# Mutations in a nanobody directed at a Desulfolutivibrio CGGC domain

The surface covered by the nanobody consisted of helical segments and an adjoining loop of a CGGC domain-containing protein from Desulfolutivibrio. It mixed aliphatic and aromatic side chains with polar and charged ones. All structures and outcomes described here were predicted by computation, and none was measured in the laboratory.

Target sequence: MAHIGILICGRYSSCAGGKCLRSMKERVGGFAQYPETEELTLVGYASCGGCPGGNVEYAPLEMIKNGVSVIHLATGMVVGYPPCPYIRQFKEYIESAFHIPVVVGTHPIPLKYQTTHASLPFWKDMGMADLAGRLFAEDRQTMALYD

Starting nanobody (VHH, 126 residues): QVQLQESGGGLVQAGGSLRLSCAASGNLSDLDALGWYRQAPGKERELVASIIAETHTYYADSVKGRFTISRDNAKNTVYLQMNSLKPEDTAVYYCAAVQIRGGPWYADNPDHWDYWGQGTQVTVSS

A model of the two together, with the target as the first chain:
Amino acid sequence: MAHIGILICGRYSSCAGGKCLRSMKERVGGFAQYPETEELTLVGYASCGGCPGGNVEYAPLEMIKNGVSVIHLATGMVVGYPPCPYIRQFKEYIESAFHIPVVVGTHPIPLKYQTTHASLPFWKDMGMADLAGRLFAEDRQTMALYD
Amino acid sequence: QVQLQESGGGLVQAGGSLRLSCAASGNLSDLDALGWYRQAPGKERELVASIIAETHTYYADSVKGRFTISRDNAKNTVYLQMNSLKPEDTAVYYCAAVQIRGGPWYADNPDHWDYWGQGTQVTVSS
Repeated sequence: MAHIGILICGRYSSCAGGKCLRSMKERVGGFAQYPETEELTLVGYASCGGCPGGNVEYAPLEMIKNGVSVIHLATGMVVGYPPCPYIRQFKEYIESAFHIPVVVGTHPIPLKYQTTHASLPFWKDMGMADLAGRLFAEDRQTMALYD
Repeated sequence: QVQLQESGGGLVQAGGSLRLSCAASGNLSDLDALGWYRQAPGKERELVASIIAETHTYYADSVKGRFTISRDNAKNTVYLQMNSLKPEDTAVYYCAAVQIRGGPWYADNPDHWDYWGQGTQVTVSS
């Protein structure tokens, strides 16, 4: 059983968690790594609190009280305009301070963002493909469902 | 205000076991994290084990599989069970506690802990 915590980007919270929760249910994107036989239970859902993301200092502690075993950094941190400049710092902090595995990504990268963001120099320069490679492994039909 | 008092140290043969206890004068449930540090002569104080909340544990690589941290809120005590002791485990062992507040917090940073015991000597003979 995996106890899932989700941290979202404060800039991209208008979906009410819909894409993140749906991708967890469908086991796509960042959730594709879990065996079908492993039950996934959401035990925490929090915002970074807006730039520079102060809630990341405290949210893992509360999730630990609920038995969190893995924390997902939501896809909005990867596909945002710009991508979250602190996403690597968040991952390193959570893993180093609390020793909880961090997965970059929740839902698949929306197909529209893959096509519109590919030509932007700073997008390439921030290395998001290297950081969140599993999100780029989804097929185009699946990515289009998250547009 | 919390006061911490370690006990259970002493001299033990290599391969032996000891159980350290840390009694608190305050309510352990008010604290976010508890830990054990050790300091060998001429070395810096290092994190041995920590427990966040009730059950979230971490161990230094050098002791993983041999040491176990636990807490008993009814007795207001944190423990360190030390098995398969080696001469390199010889050190003064310190209990530490904190209520995590503002700013980033790291268990392996001694400055991030609010309360410390006075230490108990563990000596492992070869």

Residues were numbered sequentially along each chain, without an antibody numbering scheme. A script chose the mutations, and each round was built on and compared with the baseline, the best design up to that point.

## Round 1: Y106L

Y106L replaced a CDR3 tyrosine that rested against target Y93, S96 and A97. Predicted affinity was far lower, and the starting design remained the baseline. The variant could not be placed on the target with confidence. Leucine lacks both the flat ring and the hydroxyl of tyrosine, and probably could not cover the same stretch of helix.

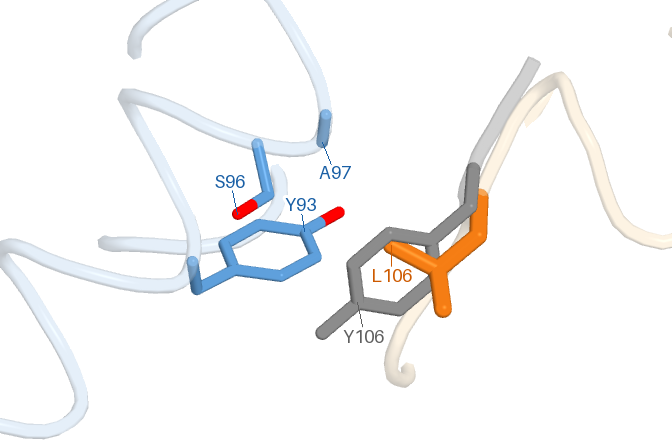
Y106L beside target Y93, S96 and A97, with the old side chain in gray, the new one in orange and target residues in blue. Throughout, dashed lines are the polar contacts of just the one model drawn; a bond that most other predictions lack is treated as absent in the text.

## Round 2: P104N

In CDR3, P104 lay against target E57 and Y93 before the mutation P104N. The variant had higher predicted affinity and became the baseline. N104 only grazed those residues, but the neighbouring binder W105 now packed against target F98. Removing the proline ring may have freed the backbone and let the tryptophan settle onto this aromatic surface.

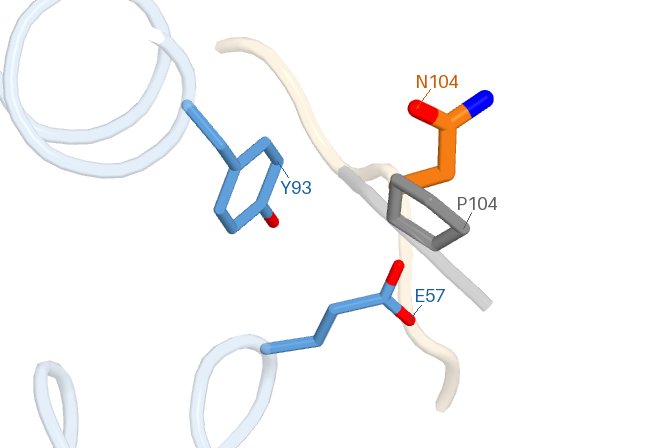
P104N with target E57 and Y93.

## Round 3: R101V

R101V exchanged a long, positively charged CDR3 side chain that made only marginal contact with target Y58. Predicted affinity was essentially unchanged, so the mutation was not kept. Valine was just as peripheral, suggesting that the arginine had contributed little to the interface.

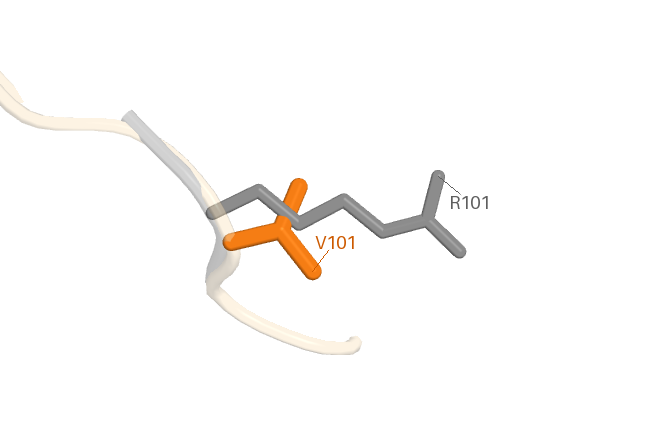
R101V, with no target residue close enough to be drawn.

## Round 4: R101S/W113Y

R101S/W113Y altered two CDR3 residues, the arginine at the edge of target Y58 and a tryptophan with no persistent target contact. Together they gave higher predicted affinity, and both were carried forward. S101 still only brushed target Y58, and Y113 made no lasting contact. The contacts did not explain the gain, and neither mutation could be credited alone.

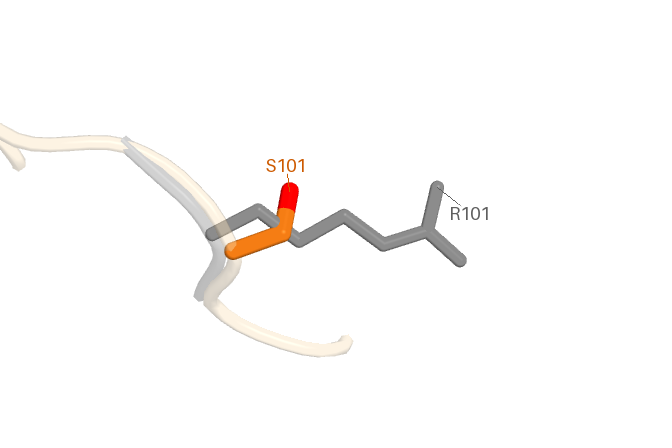
R101S, with no target residue near enough to appear.

## Round 5: G102M

G102M added a side chain to a CDR3 glycine that, in this baseline, scarcely reached target Y58. There was no appreciable change in predicted affinity, and glycine was retained. Methionine made similarly little contact, so the position appeared to have room for a side chain without offering it much to pack against.

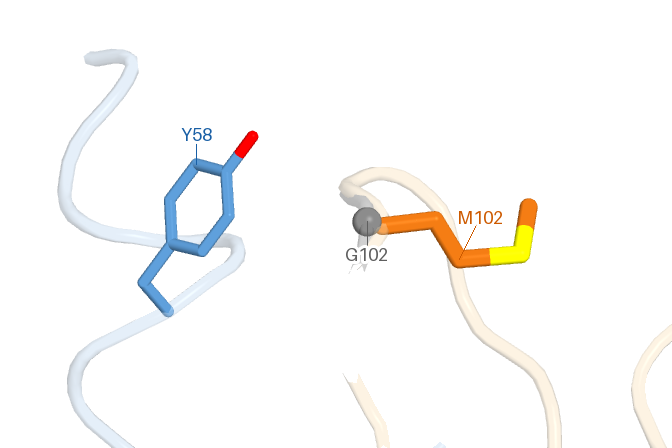
G102M with target Y58.

## Round 6: A107Y

A107Y enlarged a CDR3 alanine whose backbone was hydrogen-bonded to the backbone of target A97. Predicted affinity came out much lower, and the mutation was dropped. Y107 kept that bond and packed against target S96, A97 and H99. Binder A53 also reached target I64, while binder H56 gained a hydrogen bond to the backbone of target H99 and contact with target I100. These additions did not account for the result, which showed that a more extensive interface need not be a more favorable one.

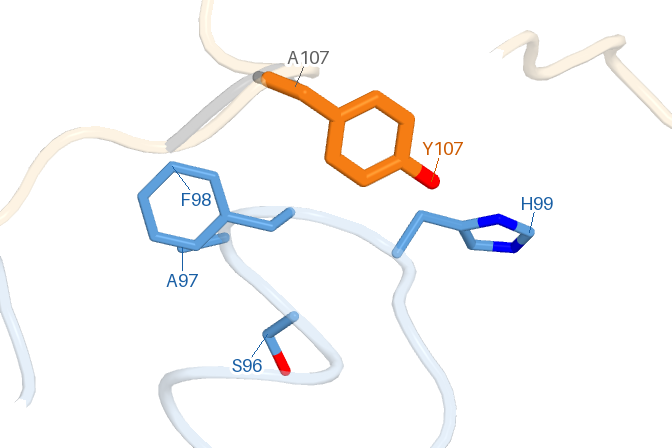
A107Y with target S96, A97, F98 and H99.

## Round 7: L34V

L34V shortened a CDR1 leucine that had no regular contact with the target. Predicted affinity stayed about level, and the baseline was unchanged. Valine did not engage the target either, consistent with a conservative exchange outside the interface.

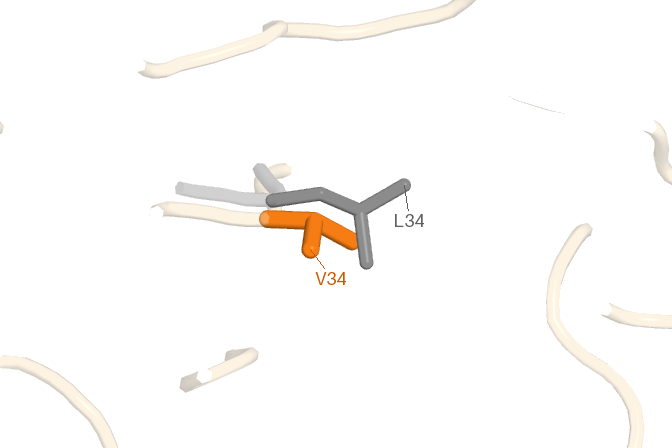
L34V, with no target residue within drawing range.

## Round 8: Y106L

Y106L was applied to the baseline carrying R101S/P104N/W113Y, in which the tyrosine still covered target Y93, S96 and A97. As in round 1, predicted affinity was far lower and the variant was discarded. Again no reliable binding pose emerged. The same result in two backgrounds suggested that this tyrosine anchored CDR3.

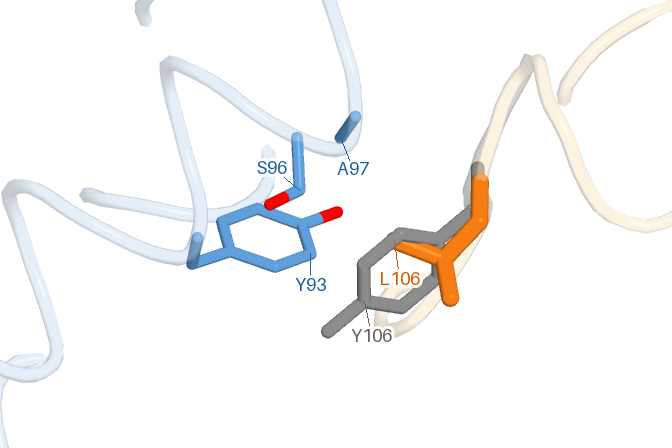
Y106L with target Y93, S96 and A97.

## Round 9: A53D

A53D placed a negative charge in CDR2, where alanine had packed against target K65. Lower predicted affinity resulted, and alanine stayed. D53 touched the lysine but formed no salt bridge with it. Binder D32 already paired with that lysine in the baseline, so a second carboxylate may have paid the cost of shedding water with little return.

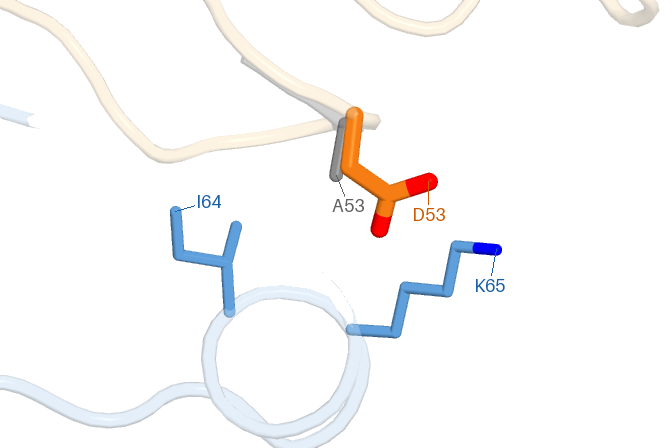
A53D with target I64 and K65.

## Round 10: A53N

A53N put a neutral amide in place of the same alanine beside target K65. This variant's predicted affinity was much lower, and it was not adopted. N53 hydrogen-bonded to the backbone of target L61 and packed against target I64 and K65, and binder H56 gained the same contacts as in round 6. However, binder D32 lost both its packing against target L61 and its salt bridge with target K65. Taken with round 9, this suggested that position 53 had little room for a larger polar group.

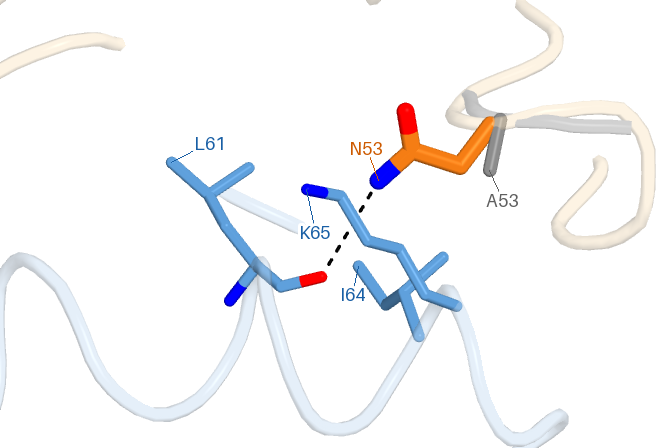
A53N with target L61, I64 and K65.

## Round 11: I52T/I100L

I52T/I100L changed two binder isoleucines, I52 in CDR2 against target I64 and F98, and I100 in CDR3 against target L61. Predicted affinity was lower for the pair, and neither was kept. The nanobody shifted on the target. T52 touched I64 but no longer F98, and L100 moved over to target I64 and K65. Binder W105 reached target L61, and binder H56 contacted target P101 and the backbone of H99. Meanwhile binder D32 lost target L61 and its salt bridge, and binder A53 left target K65. The isoleucines probably helped to seat the nanobody, although their roles were not separated.

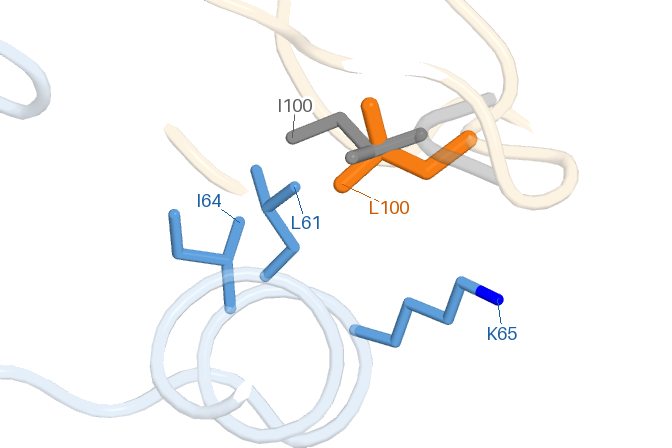
I100L with target L61, I64 and K65, the old binder being overlaid on the new pose.

## Round 12: S101T/G102E/N104P/N109D

S101T/G102E/N104P/N109D rewrote part of CDR3. S101 and G102 had grazed target Y58, N104 had grazed target E57 and Y93, and N109 had no stable contact. The combination had far lower predicted affinity and was set aside. T101 and E102 remained marginal and D109 stayed out of contact. P104 packed against target Y93, while binder Y106 lost contact with target S96. Restoring proline reversed the gain-giving mutation of round 2 and may have contributed, as may the added negative charge in a loop near target E57, but no single cause was isolated.

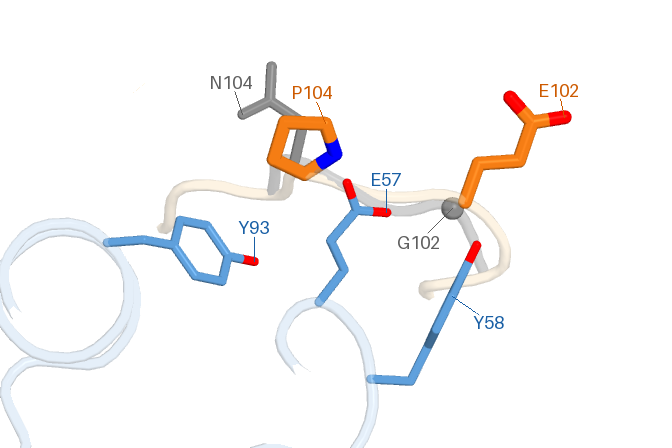
N104P and G102E with target E57, Y58 and Y93.

## Round 13: A53S/Y58V/G102M/A107Y

A53S/Y58V/G102M/A107Y spanned CDR2 and CDR3. Binder A53 had rested on target K65, and binder Y58 on target H99. G102 had lightly touched target Y58, and A107 had shared a backbone hydrogen bond with target A97. Predicted affinity was higher, and all four mutations entered the baseline.

Each new residue kept its predecessor's contacts, and binder H56 added target I100 and a hydrogen bond to the backbone of target H99. Those H56 contacts had also appeared in rounds 6 and 10, so they could not by themselves explain the gain. Unlike in round 6, Y107 did not pack against target S96, A97 and H99. The smaller V58 may have allowed it to sit differently near H99, but this was not tested separately.

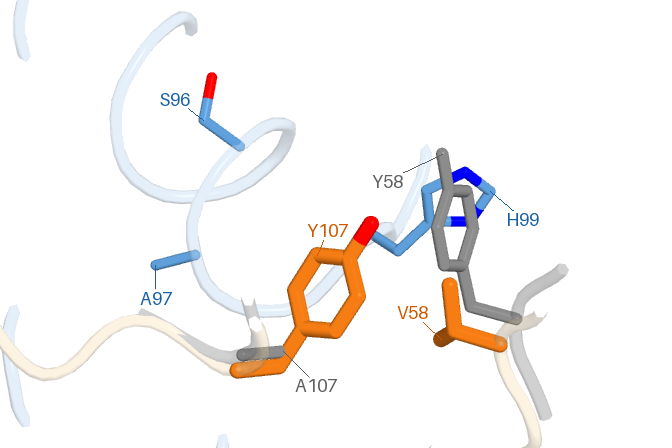
A107Y and Y58V with target S96, A97 and H99.

## Round 14: N104F

N104F introduced an aromatic ring at a CDR3 position that by now formed a backbone hydrogen bond with target E57. Predicted affinity was far lower than that of the baseline, which kept asparagine. F104 packed against target E57 and Y93, and binder Y107 touched target H99, but the backbone hydrogen bond from binder G103 to target Y58 was lost. As with proline, nonpolar packing here seemed to come at the expense of the neighbouring residues' fit.

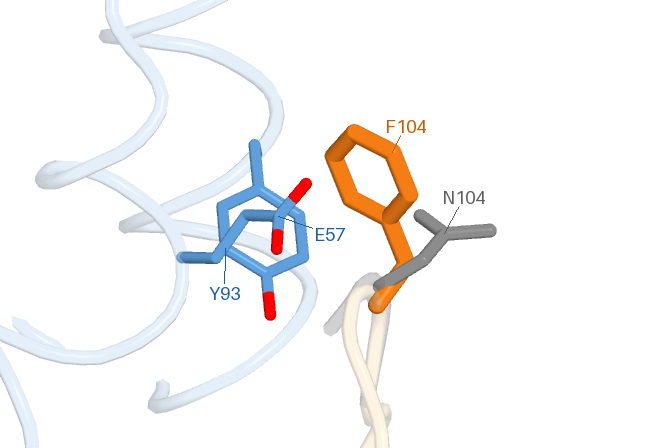
N104F with target E57 and Y93.

## Round 15: S53D/Y106F

S53D/Y106F replaced the CDR2 serine against target K65 and removed the hydroxyl from the CDR3 tyrosine over target Y93, S96 and A97. The predicted affinity was much lower, and the baseline stood. No confident placement on the target was obtained. Aspartate at position 53 had already been unfavorable in round 9, so the result did not establish that the tyrosine hydroxyl was required.

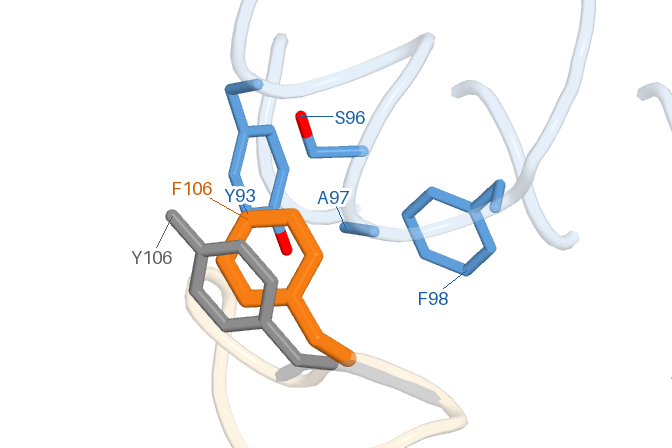
Y106F with target Y93, S96, A97 and F98, the variant being overlaid on the earlier design's pose.

## Final design

The best design came from round 13 and carried A53S/Y58V/R101S/G102M/P104N/A107Y/W113Y. Its predicted affinity was far higher than that of the starting nanobody, and its interface was modelled with moderate confidence.

Final nanobody: QVQLQESGGGLVQAGGSLRLSCAASGNLSDLDALGWYRQAPGKERELVASIISETHTVYADSVKGRFTISRDNAKNTVYLQMNSLKPEDTAVYYCAAVQISMGNWYYDNPDHYDYWGQGTQVTVSS

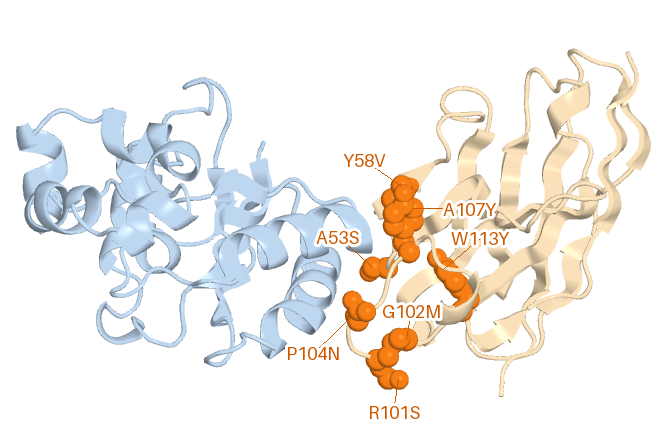
The final complex, with the target in pale blue, the binder in pale orange and side chains that differ from the start as orange spheres.

## What the predictions favored

On the helix bearing target Y93, S96 and A97, the predictions favored tyrosine at binder position 106 over leucine. Beside it, binder W105 covered target F98. Backbone hydrogen bonds linked binder G103, N104, W105 and Y107 to target Y58, E57, Y93 and A97, respectively. Position 104 did best with polar asparagine, whereas proline and phenylalanine were disfavored.

The hydrophobic patch of target L61, I64 and F98 was best served by keeping isoleucine at binder positions 52 and 100. Target K65 paired with binder D32, and position 53 suited a small residue, alanine or serine, over aspartate or asparagine. Binder H56 bonded to the backbone of target F98 and H99, with binder V58 alongside H99. Tyrosine at position 107 was favorable only as part of the round 13 combination, while binder positions 34, 101 and 102 tolerated the single substitutions tried.

Overall, the predictions favored preserving these contacts and avoiding added bulk that displaced the D32 salt bridge or the CDR3 backbone hydrogen bonds.